# Minibinder variants against transcription elongation factor GreA

Target, GreA from Bacteria candidate phyla: MNKHKHEVTPEGFKKLEEELKKLKTVDRPAIVKRMAEARELGDLSENADYHDAREQLAFLEGRIQEVEAMIKNAQVVNVKTGGDTVQMGSKIDLTVAGKKINFEIVGVNEGDPTQGKISSESPVGSSLIGRRKGEVVEVKTPGGIVKYKIEAVK

Starting binder: SDEDERLEEIAIKLLMQYGKHPKVVRFVKKVKRALEKGDIRALKKALRGIVNIAKKALSDYAFLEDAKKIGKELEKAQ

Here is the predicted structure of the unmutated complex.
């Protein structure tokens, strides 16, 4: 079942590959070493450092599987910017809560709110895809409905 | 201040990216209200809460990395 394919940029795909490599070649060996060092203290059944490292290893293994799935299901796309319709790669000016903001739509796992990058698969990003200048998009959140007015698509 | 305005923009983008994230949902109302009132102190408090929760959660590396960056922006806005 390949119903979960996700569009990513070439840079986003490269970041996934780099993350997977780091997880396998840096992070996992570091946790395994930490477990080995805790074992040298003698009592594994009540060793908090050992059990913490085992828990971190389990989370790490889960992340590795997740990133592997993302890579396997990725559809690498190049998108042209400058269209009138919001798509991956679009730079957008919005008004929300009386404030004007700008950001870029990026692929899955490429989001970074501090750098103005919003994933096309995020709650708001997915609602904006396909919309045009002048449209008001409503997104339901736990705090209520939030309205986003598209001021420009670049 | 410029740092305060940047924090407001980051907070809006955090909600856009993570507004349905399990570790963020309990803060969404607080962040939204702080933004609407221009209450930068309440906003910083809510963002710090999110950062602290993300640091204790090991199950979402992307969220943790973004939370670390938000923490650095909070330090700049002191």
């Amino acid at each position: 079942m390949n119903k979960h394919k996700h569009e990513v940029t070439p840079e986003g795909f490269k970041k996934l590959e780099e993350e997977l490599k780091k997880l396998k070649t840096v992070d996992r060996p570091a946790i395994v070493k930490r477990m080995a060092e805790a074992r040298e203290l003698g009592d594994l059944s009540e060793n908090a450092d050992y059990h913490d490292a085992r828990e971190q290893l389990a989370f790490l293994e889960g992340r590795i599987q997740e990133v592997e799935a993302m890579i396997k299901n990725a559809q690498v796309v190049n998108v042209k910017t400058g269209g009138d319709t919001v798509q991956m790669g679009s730079k957008i000016d919005l008004t929300v809560a009386g404030k004007k903001i700008n950001f870029e739509i990026v692929g899955v796992n490429e989001g970074d709110p501090t750098q103005g990058k919003i994933s096309s698969e995020s709650p708001v990003g997915s609602s904006l895809i396909g919309r045009r200048k002048g449209e008001v998009v409503e997104v339901k959140t736990p705090g209520g409905i939030v309205k986003y007015k598209i001021e420009a698509v670049k | 201040s410029d740092e305060d305005e940047r924090l407001e923009e980051i907070a809006i983008k955090l909600l856009m990216q993570y507004g349905k994230h399990p570790k963020v949902v309990r803060f969404v109302k607080k962040v939204k209200r702080a933004l609407e009132k221009g209450d930068i102190r309440a906003l910083k408090k809510a963002l710090r809460g999110i950062v602290n929760i993300a640091k204790k959660a090991l199950s979402d590396y992307a969220f943790l990395e973004d939370a670390k960056k938000i923490g650095k922006e909070l330090e700049k806005a002191q």

All structures and outcomes here are computed predictions rather than measurements, and real binding may differ.

Design 1. The binder mutation p.Lys32Leu, in helix 2, is disfavored by the calculation. The original lysine only grazes the target's Gly143 to Val146, and with leucine the binder cannot be placed reliably. A hydrophobic side chain may suit this edge of the interface poorly. The starting sequence remains the working design.

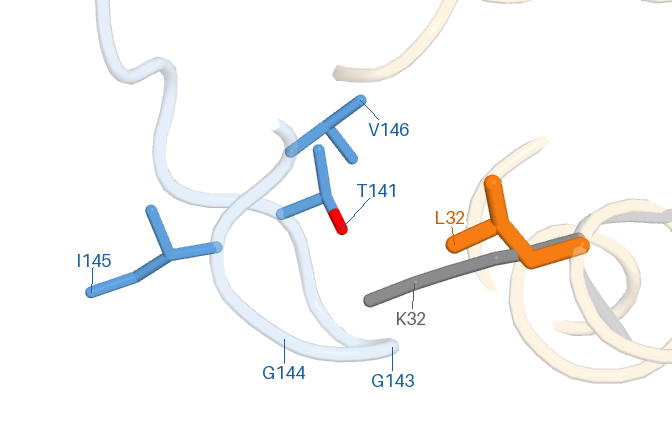
The p.Lys32Leu site, with the old side chain gray, the new one orange, and target Thr141 and Gly143 to Val146 blue. Throughout, dashed lines are the polar contacts of just the one model drawn; a bond that most other predictions lack is treated as absent in the text.

Design 2. At the same position, p.Lys32Glu makes the binder far more likely to bind, by the model. Glutamate replaces lysine's glancing contact with a hydrogen bond to target Thr141, which a leucine side chain cannot make. Binder Val28 also gains contact with target Pro142, and binder Lys13 with target Ile101, suggesting better seating overall. This becomes the working design.

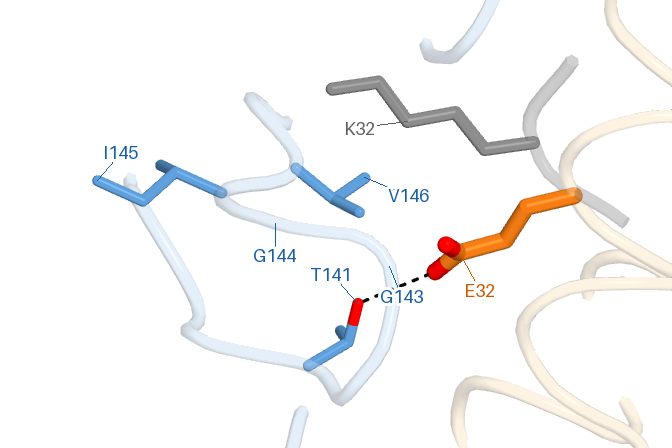
The p.Lys32Glu site beside target Thr141 and Gly143 to Val146.

Design 3. The calculation favors p.Ala62Lys, in helix 4. Alanine hardly reaches target Asn109, whereas the longer lysine hydrogen-bonds to the backbone of target Gly111. Its positive charge may also suit this target loop, which carries Glu110 and Asp112. The mutation is carried forward.

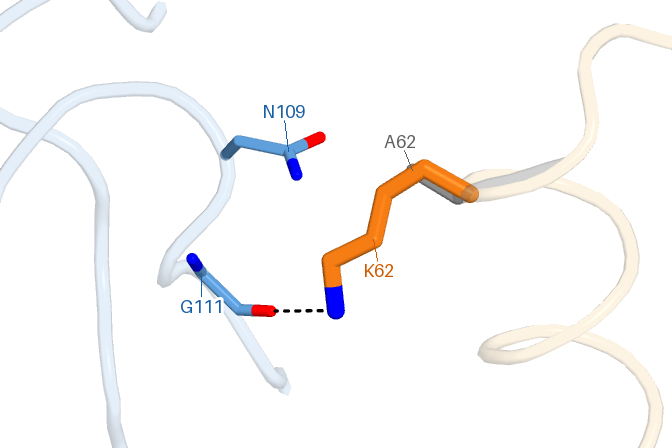
Target Asn109 and Gly111 near p.Ala62Lys, with the old binder laid onto the new pose.

Design 4. With p.Lys69Ala, in helix 4, the binder is about as likely to bind, by the model. Alanine keeps the contact with target Thr114 but gives up the salt bridge to target Asp112. Surface salt bridges often contribute little because water competes for both charges, which may apply here. Lysine stays.

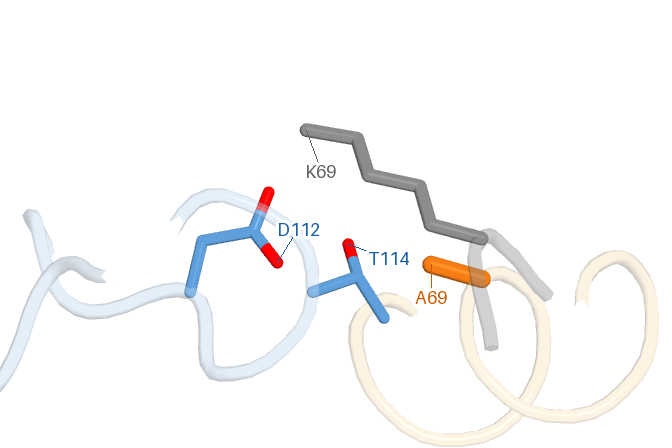
The p.Lys69Ala site with target Asp112 and Thr114.

Design 5. Next along helix 4, p.Ile70Gly is strongly disfavored by the calculation. Isoleucine only brushes target Thr114, yet the glycine variant has no dependable placement. So small a contact hardly explains the result. More plausibly, glycine weakens the helix and removes packing within the binder.

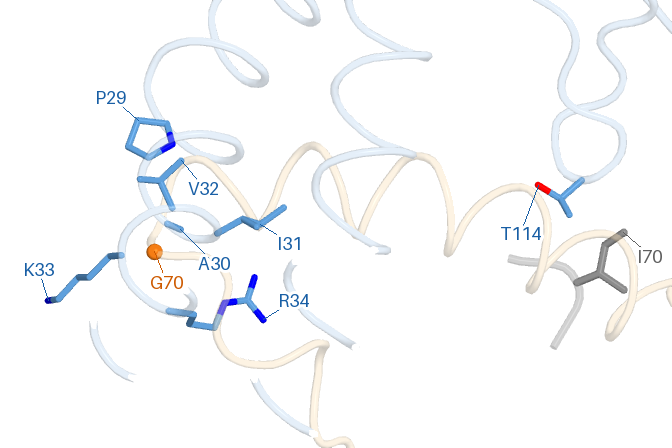
The p.Ile70Gly variant laid onto the earlier design's pose, with target Pro29 to Arg34 and Thr114.

Design 6. In helix 1, p.Arg6Leu leaves the binder less likely to bind, by the model. Arginine hydrogen-bonds to the backbone of target Thr114, while the shorter, nonpolar leucine finds no lasting partner. Binder Leu58 also loses contact with target Glu55, but the missing hydrogen bond is the most direct candidate for the drop.

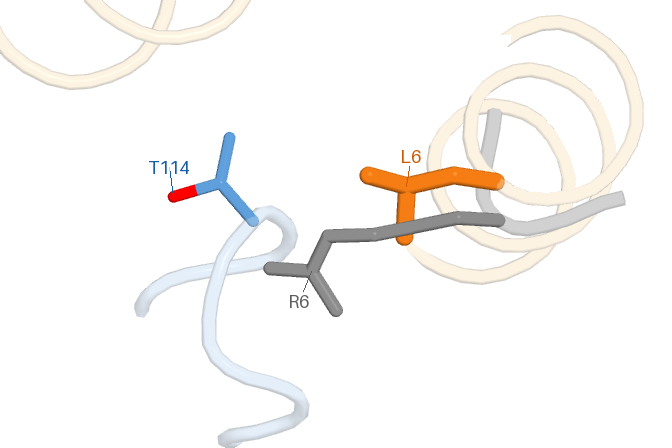
The p.Arg6Leu site with target Thr114.

Design 7. The charge reversal p.Lys62Glu is disfavored by the calculation. Glutamate rests against target Asn109, loses the hydrogen bond to target Gly111, and sits near the target's negative Glu19, where repulsion probably adds to the cost. Binder Leu58 again parts from target Glu55.

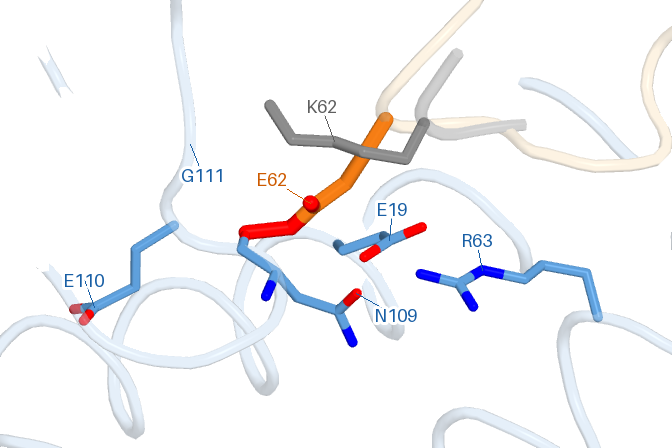
The p.Lys62Glu site among target Glu19, Arg63 and Asn109 to Gly111.

Design 8. In helix 4, p.Tyr61Gln is neither favored nor disfavored by the calculation. Tyrosine lies against target Phe59 and Arg63, while glutamine merely skims target Glu19, so the ring appears dispensable. The contact between binder Leu58 and target Glu55 disappears here too, suggesting that its loss does not explain designs 6 and 7. Tyrosine is retained.

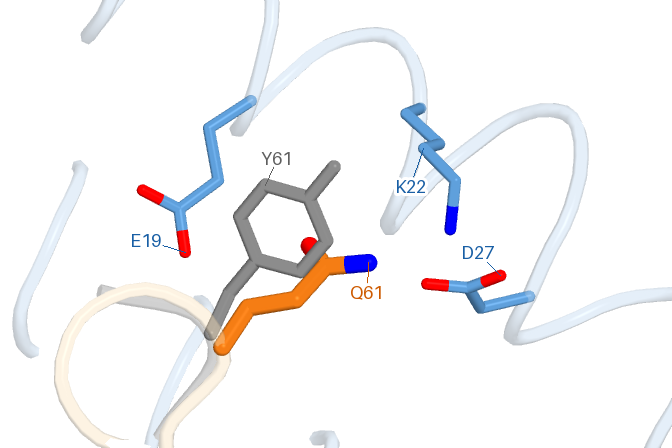
Target Glu19, Lys22 and Asp27 around p.Tyr61Gln, with the old binder laid onto the new pose.

Design 9. With p.Lys62Gln, the binder is less likely to bind, by the model. Glutamine preserves the hydrogen bond to the backbone of target Gly111, so that bond alone does not account for lysine's advantage. Since alanine, glutamate and glutamine all trail lysine, positive charge is the likely ingredient.

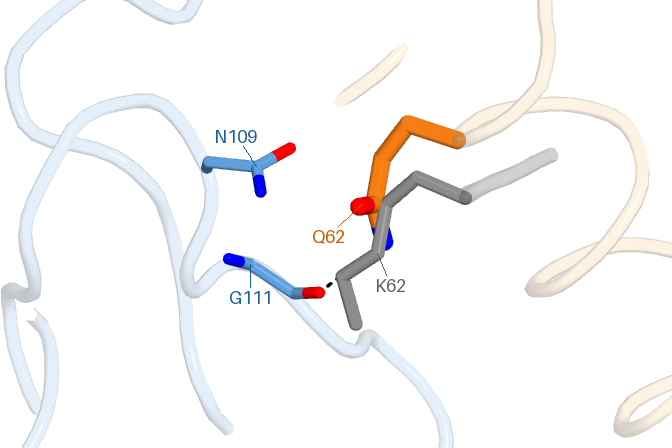
The p.Lys62Gln site with target Asn109 and Gly111.

Design 10. The calculation is indifferent to p.Glu5Gln, in helix 1. Neither side chain holds a steady contact with the target, so removing this charge apparently leaves the interface undisturbed. The working design is unchanged.

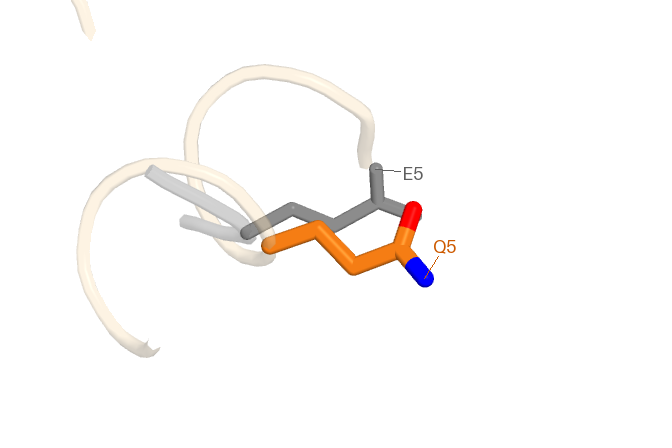
The p.Glu5Gln site, with no target residue close enough to draw.

Design 11. Further along helix 1, p.Gln17Tyr makes the binder far less likely to bind, by the model. Glutamine sits against target Pro113 and hydrogen-bonds to the backbone of target Ser119. With tyrosine, no convincing arrangement of the complex emerges. The rigid ring is probably too bulky and unable to reproduce the amide's bond.

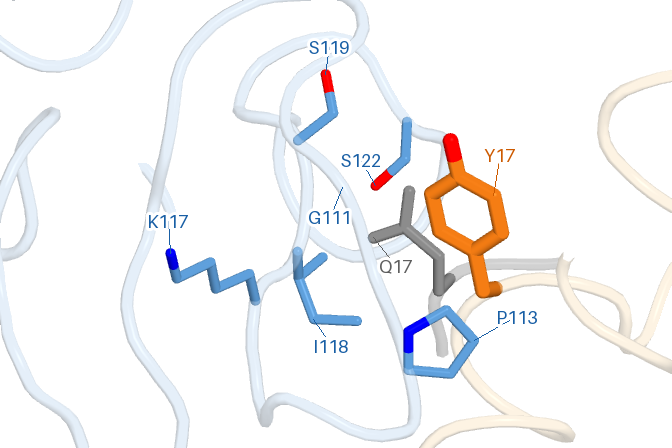
The p.Gln17Tyr site among target Pro113, Ile118, Ser119 and Ser122.

Design 12. In the loop after helix 1, p.Lys20Arg leaves the binder about equally likely to bind, by the model. Both long, positive side chains lean on target Pro123. A new contact between binder Lys29 and target Pro142 brings no evident benefit, and the mutation is not kept.

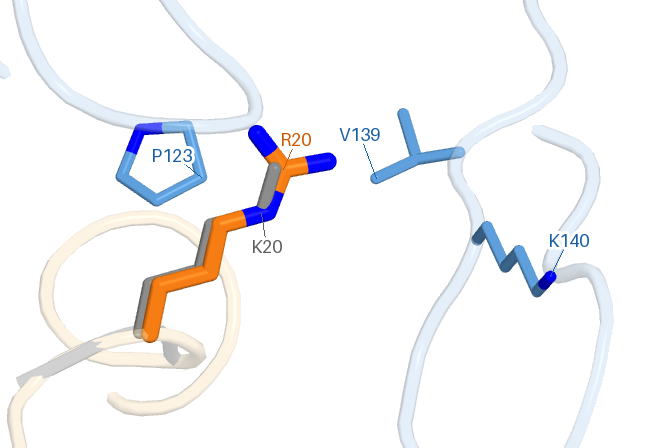
The p.Lys20Arg site with target Pro123, Val139 and Lys140.

Design 13. The helix 1 mutation p.Tyr18Glu is heavily disfavored by the calculation. Tyrosine packs against target Pro113, whereas glutamate leaves the binder's position uncertain. Aromatic rings pair well with proline, and a flexible, charged side chain is probably a poor substitute.

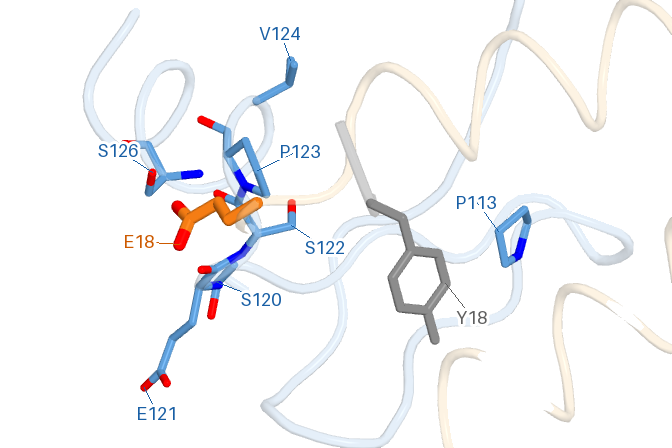
The p.Tyr18Glu variant laid onto the earlier design's pose, with target Pro113, Ser120 to Val124 and Ser126.

Design 14. With p.Leu64Gln, in helix 4, the binder is more likely to bind, by the model. Neither residue touches the target consistently, so the contacts do not explain the gain. The mutation joins Glu32 and Lys62 in the working design.

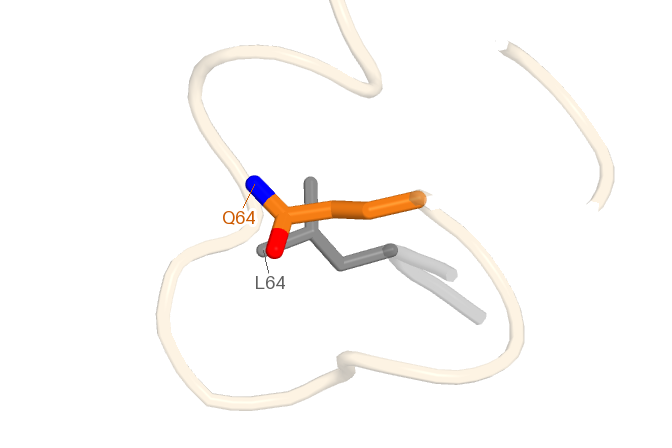
The p.Leu64Gln site, with no target residue near enough to show.

Design 15. The loop mutation p.Lys20Tyr is disfavored by the calculation. Tyrosine keeps lysine's contact with target Pro123, extends across target Lys140 to Pro142, and hydrogen-bonds to the Lys140 backbone. Binder Val25 also meets target Pro142. These added contacts do not explain the decline, but since arginine is tolerated, charge or flexibility may matter here.

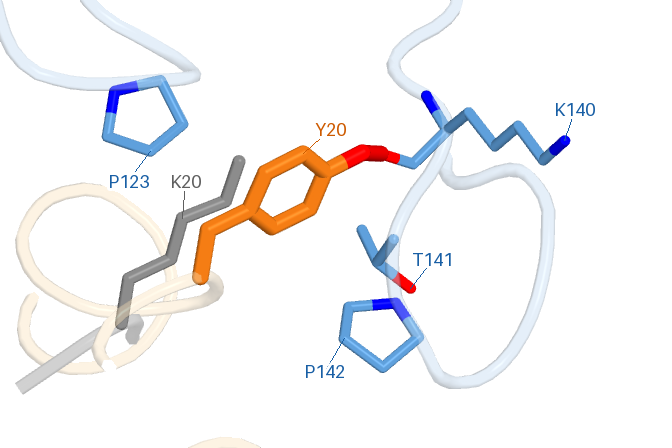
The p.Lys20Tyr site with target Pro123 and Lys140 to Pro142.

Design 16. Removing a hydroxyl through p.Tyr18Phe makes the binder less likely to bind, by the model. Both rings contact target Pro113, so no lost contact accounts for the difference. Taken with design 13, this suggests that the ring does much of the work and the hydroxyl adds something further.

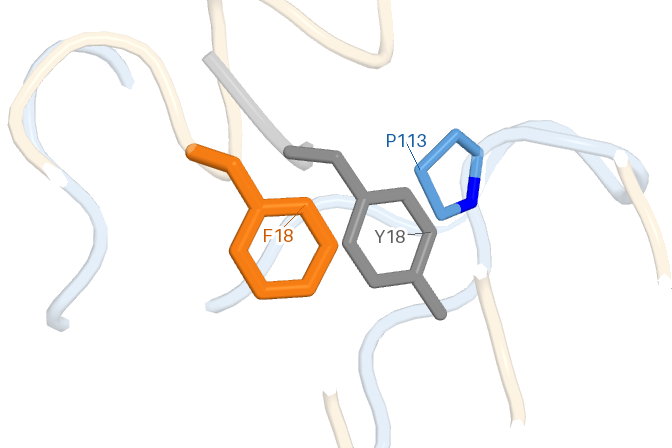
The p.Tyr18Phe site with target Pro113.

Design 17. Back in helix 4, p.Tyr61Lys makes no clear difference to the calculation. Tyrosine touches target Arg63, lysine finds no stable partner, and binder Lys62 loses contact with target Asn109. As in design 8, position 61 seems to contribute little. The working design keeps tyrosine.

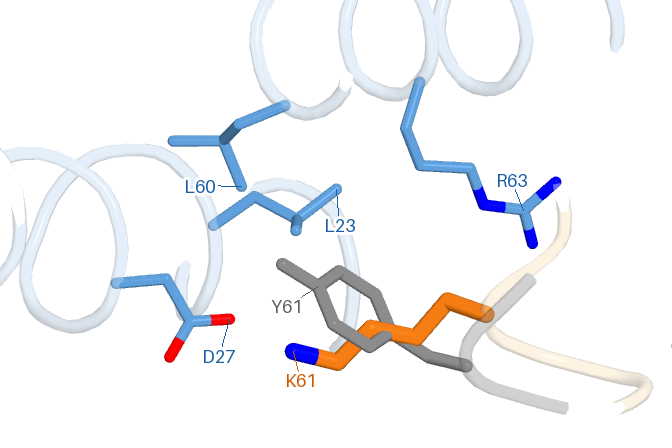
The p.Tyr61Lys site with target Leu23, Asp27, Leu60 and Arg63.

Design 18. In helix 1, p.Leu14Trp is disfavored by the calculation. Tryptophan presses on target Pro113, which leucine scarcely reaches, and binder Glu9 and Lys69 gain packing on target Ile101 and Asp112, respectively. However, binder Arg6 loses its hydrogen bond to target Thr114, and binder Lys13 separates from target Gly116 and Ile118. The large ring may shift the helix away from more valuable contacts.

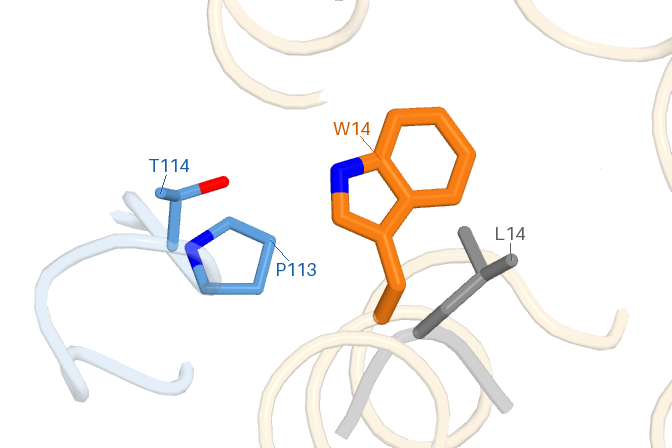
The p.Leu14Trp site with target Pro113 and Thr114.

Design 19. With p.Gly19Tyr, in the loop after helix 1, the binder is roughly as likely to bind, by the model. Glycine just grazes target Pro123, while tyrosine covers target Pro123, Val124, Val139 and Thr141. Binder Glu9 gains contact with target Ile101, but binder Gln17 and Tyr18 both leave target Pro113. Gains and losses may cancel, and glycine stays.

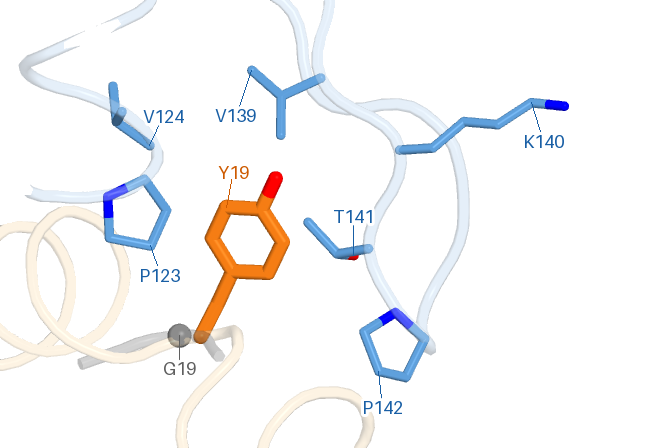
The p.Gly19Tyr site with target Pro123, Val124 and Val139 to Pro142.

The best of the series is design 14, which carries p.Lys32Glu + p.Ala62Lys + p.Leu64Gln. The calculation favors it greatly over the start, and its interface is predicted with confidence.

Final binder: SDEDERLEEIAIKLLMQYGKHPKVVRFVKKVERALEKGDIRALKKALRGIVNIAKKALSDYKFQEDAKKIGKELEKAQ

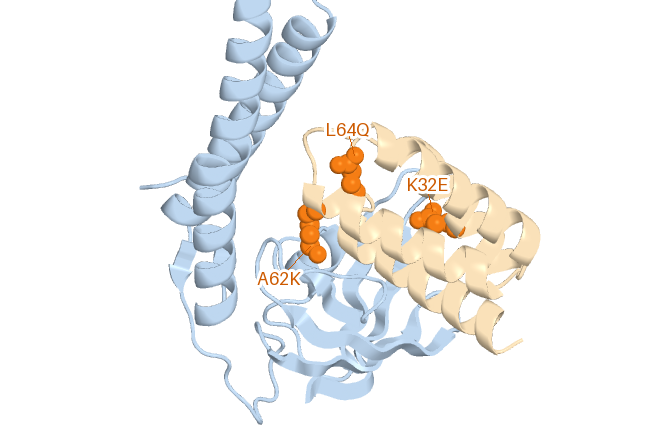
The whole final complex, with the target pale blue, the binder pale orange and the side chains that differ from the start as orange spheres.

The predictions favor a binder whose helix 1 carries the interface. Binder Ile12 and Met16 supply hydrophobic side chains for the target's Val96, Ile101, Phe103, Ile118, Val124 and Tyr148, while binder Glu8 pairs with target Lys99 and binder Lys13 bonds to the backbone of target Asn102. None of those binder positions is varied here. Around target Pro113 and Thr114, the preferred binder residues are a long hydrogen-bond donor at 6, a slender amide at 17 and tyrosine at 18.

On the flanks, the predictions favor binder glutamate at 32 to reach target Thr141, a positive side chain at 62 beside the target's acidic loop, lysine or arginine at 20, and glutamine over leucine at 64. Binder positions 5, 61 and 69 tolerate the substitutions tried. The calculation argues against large rings at 14, 17 and 20, acids at 18 and 62, leucine at 32 and glycine at 70. Extra contact area alone brings no predicted benefit at 14, 19 or 20, so preserving the fit around target Pro113 appears to matter more than enlarging the interface.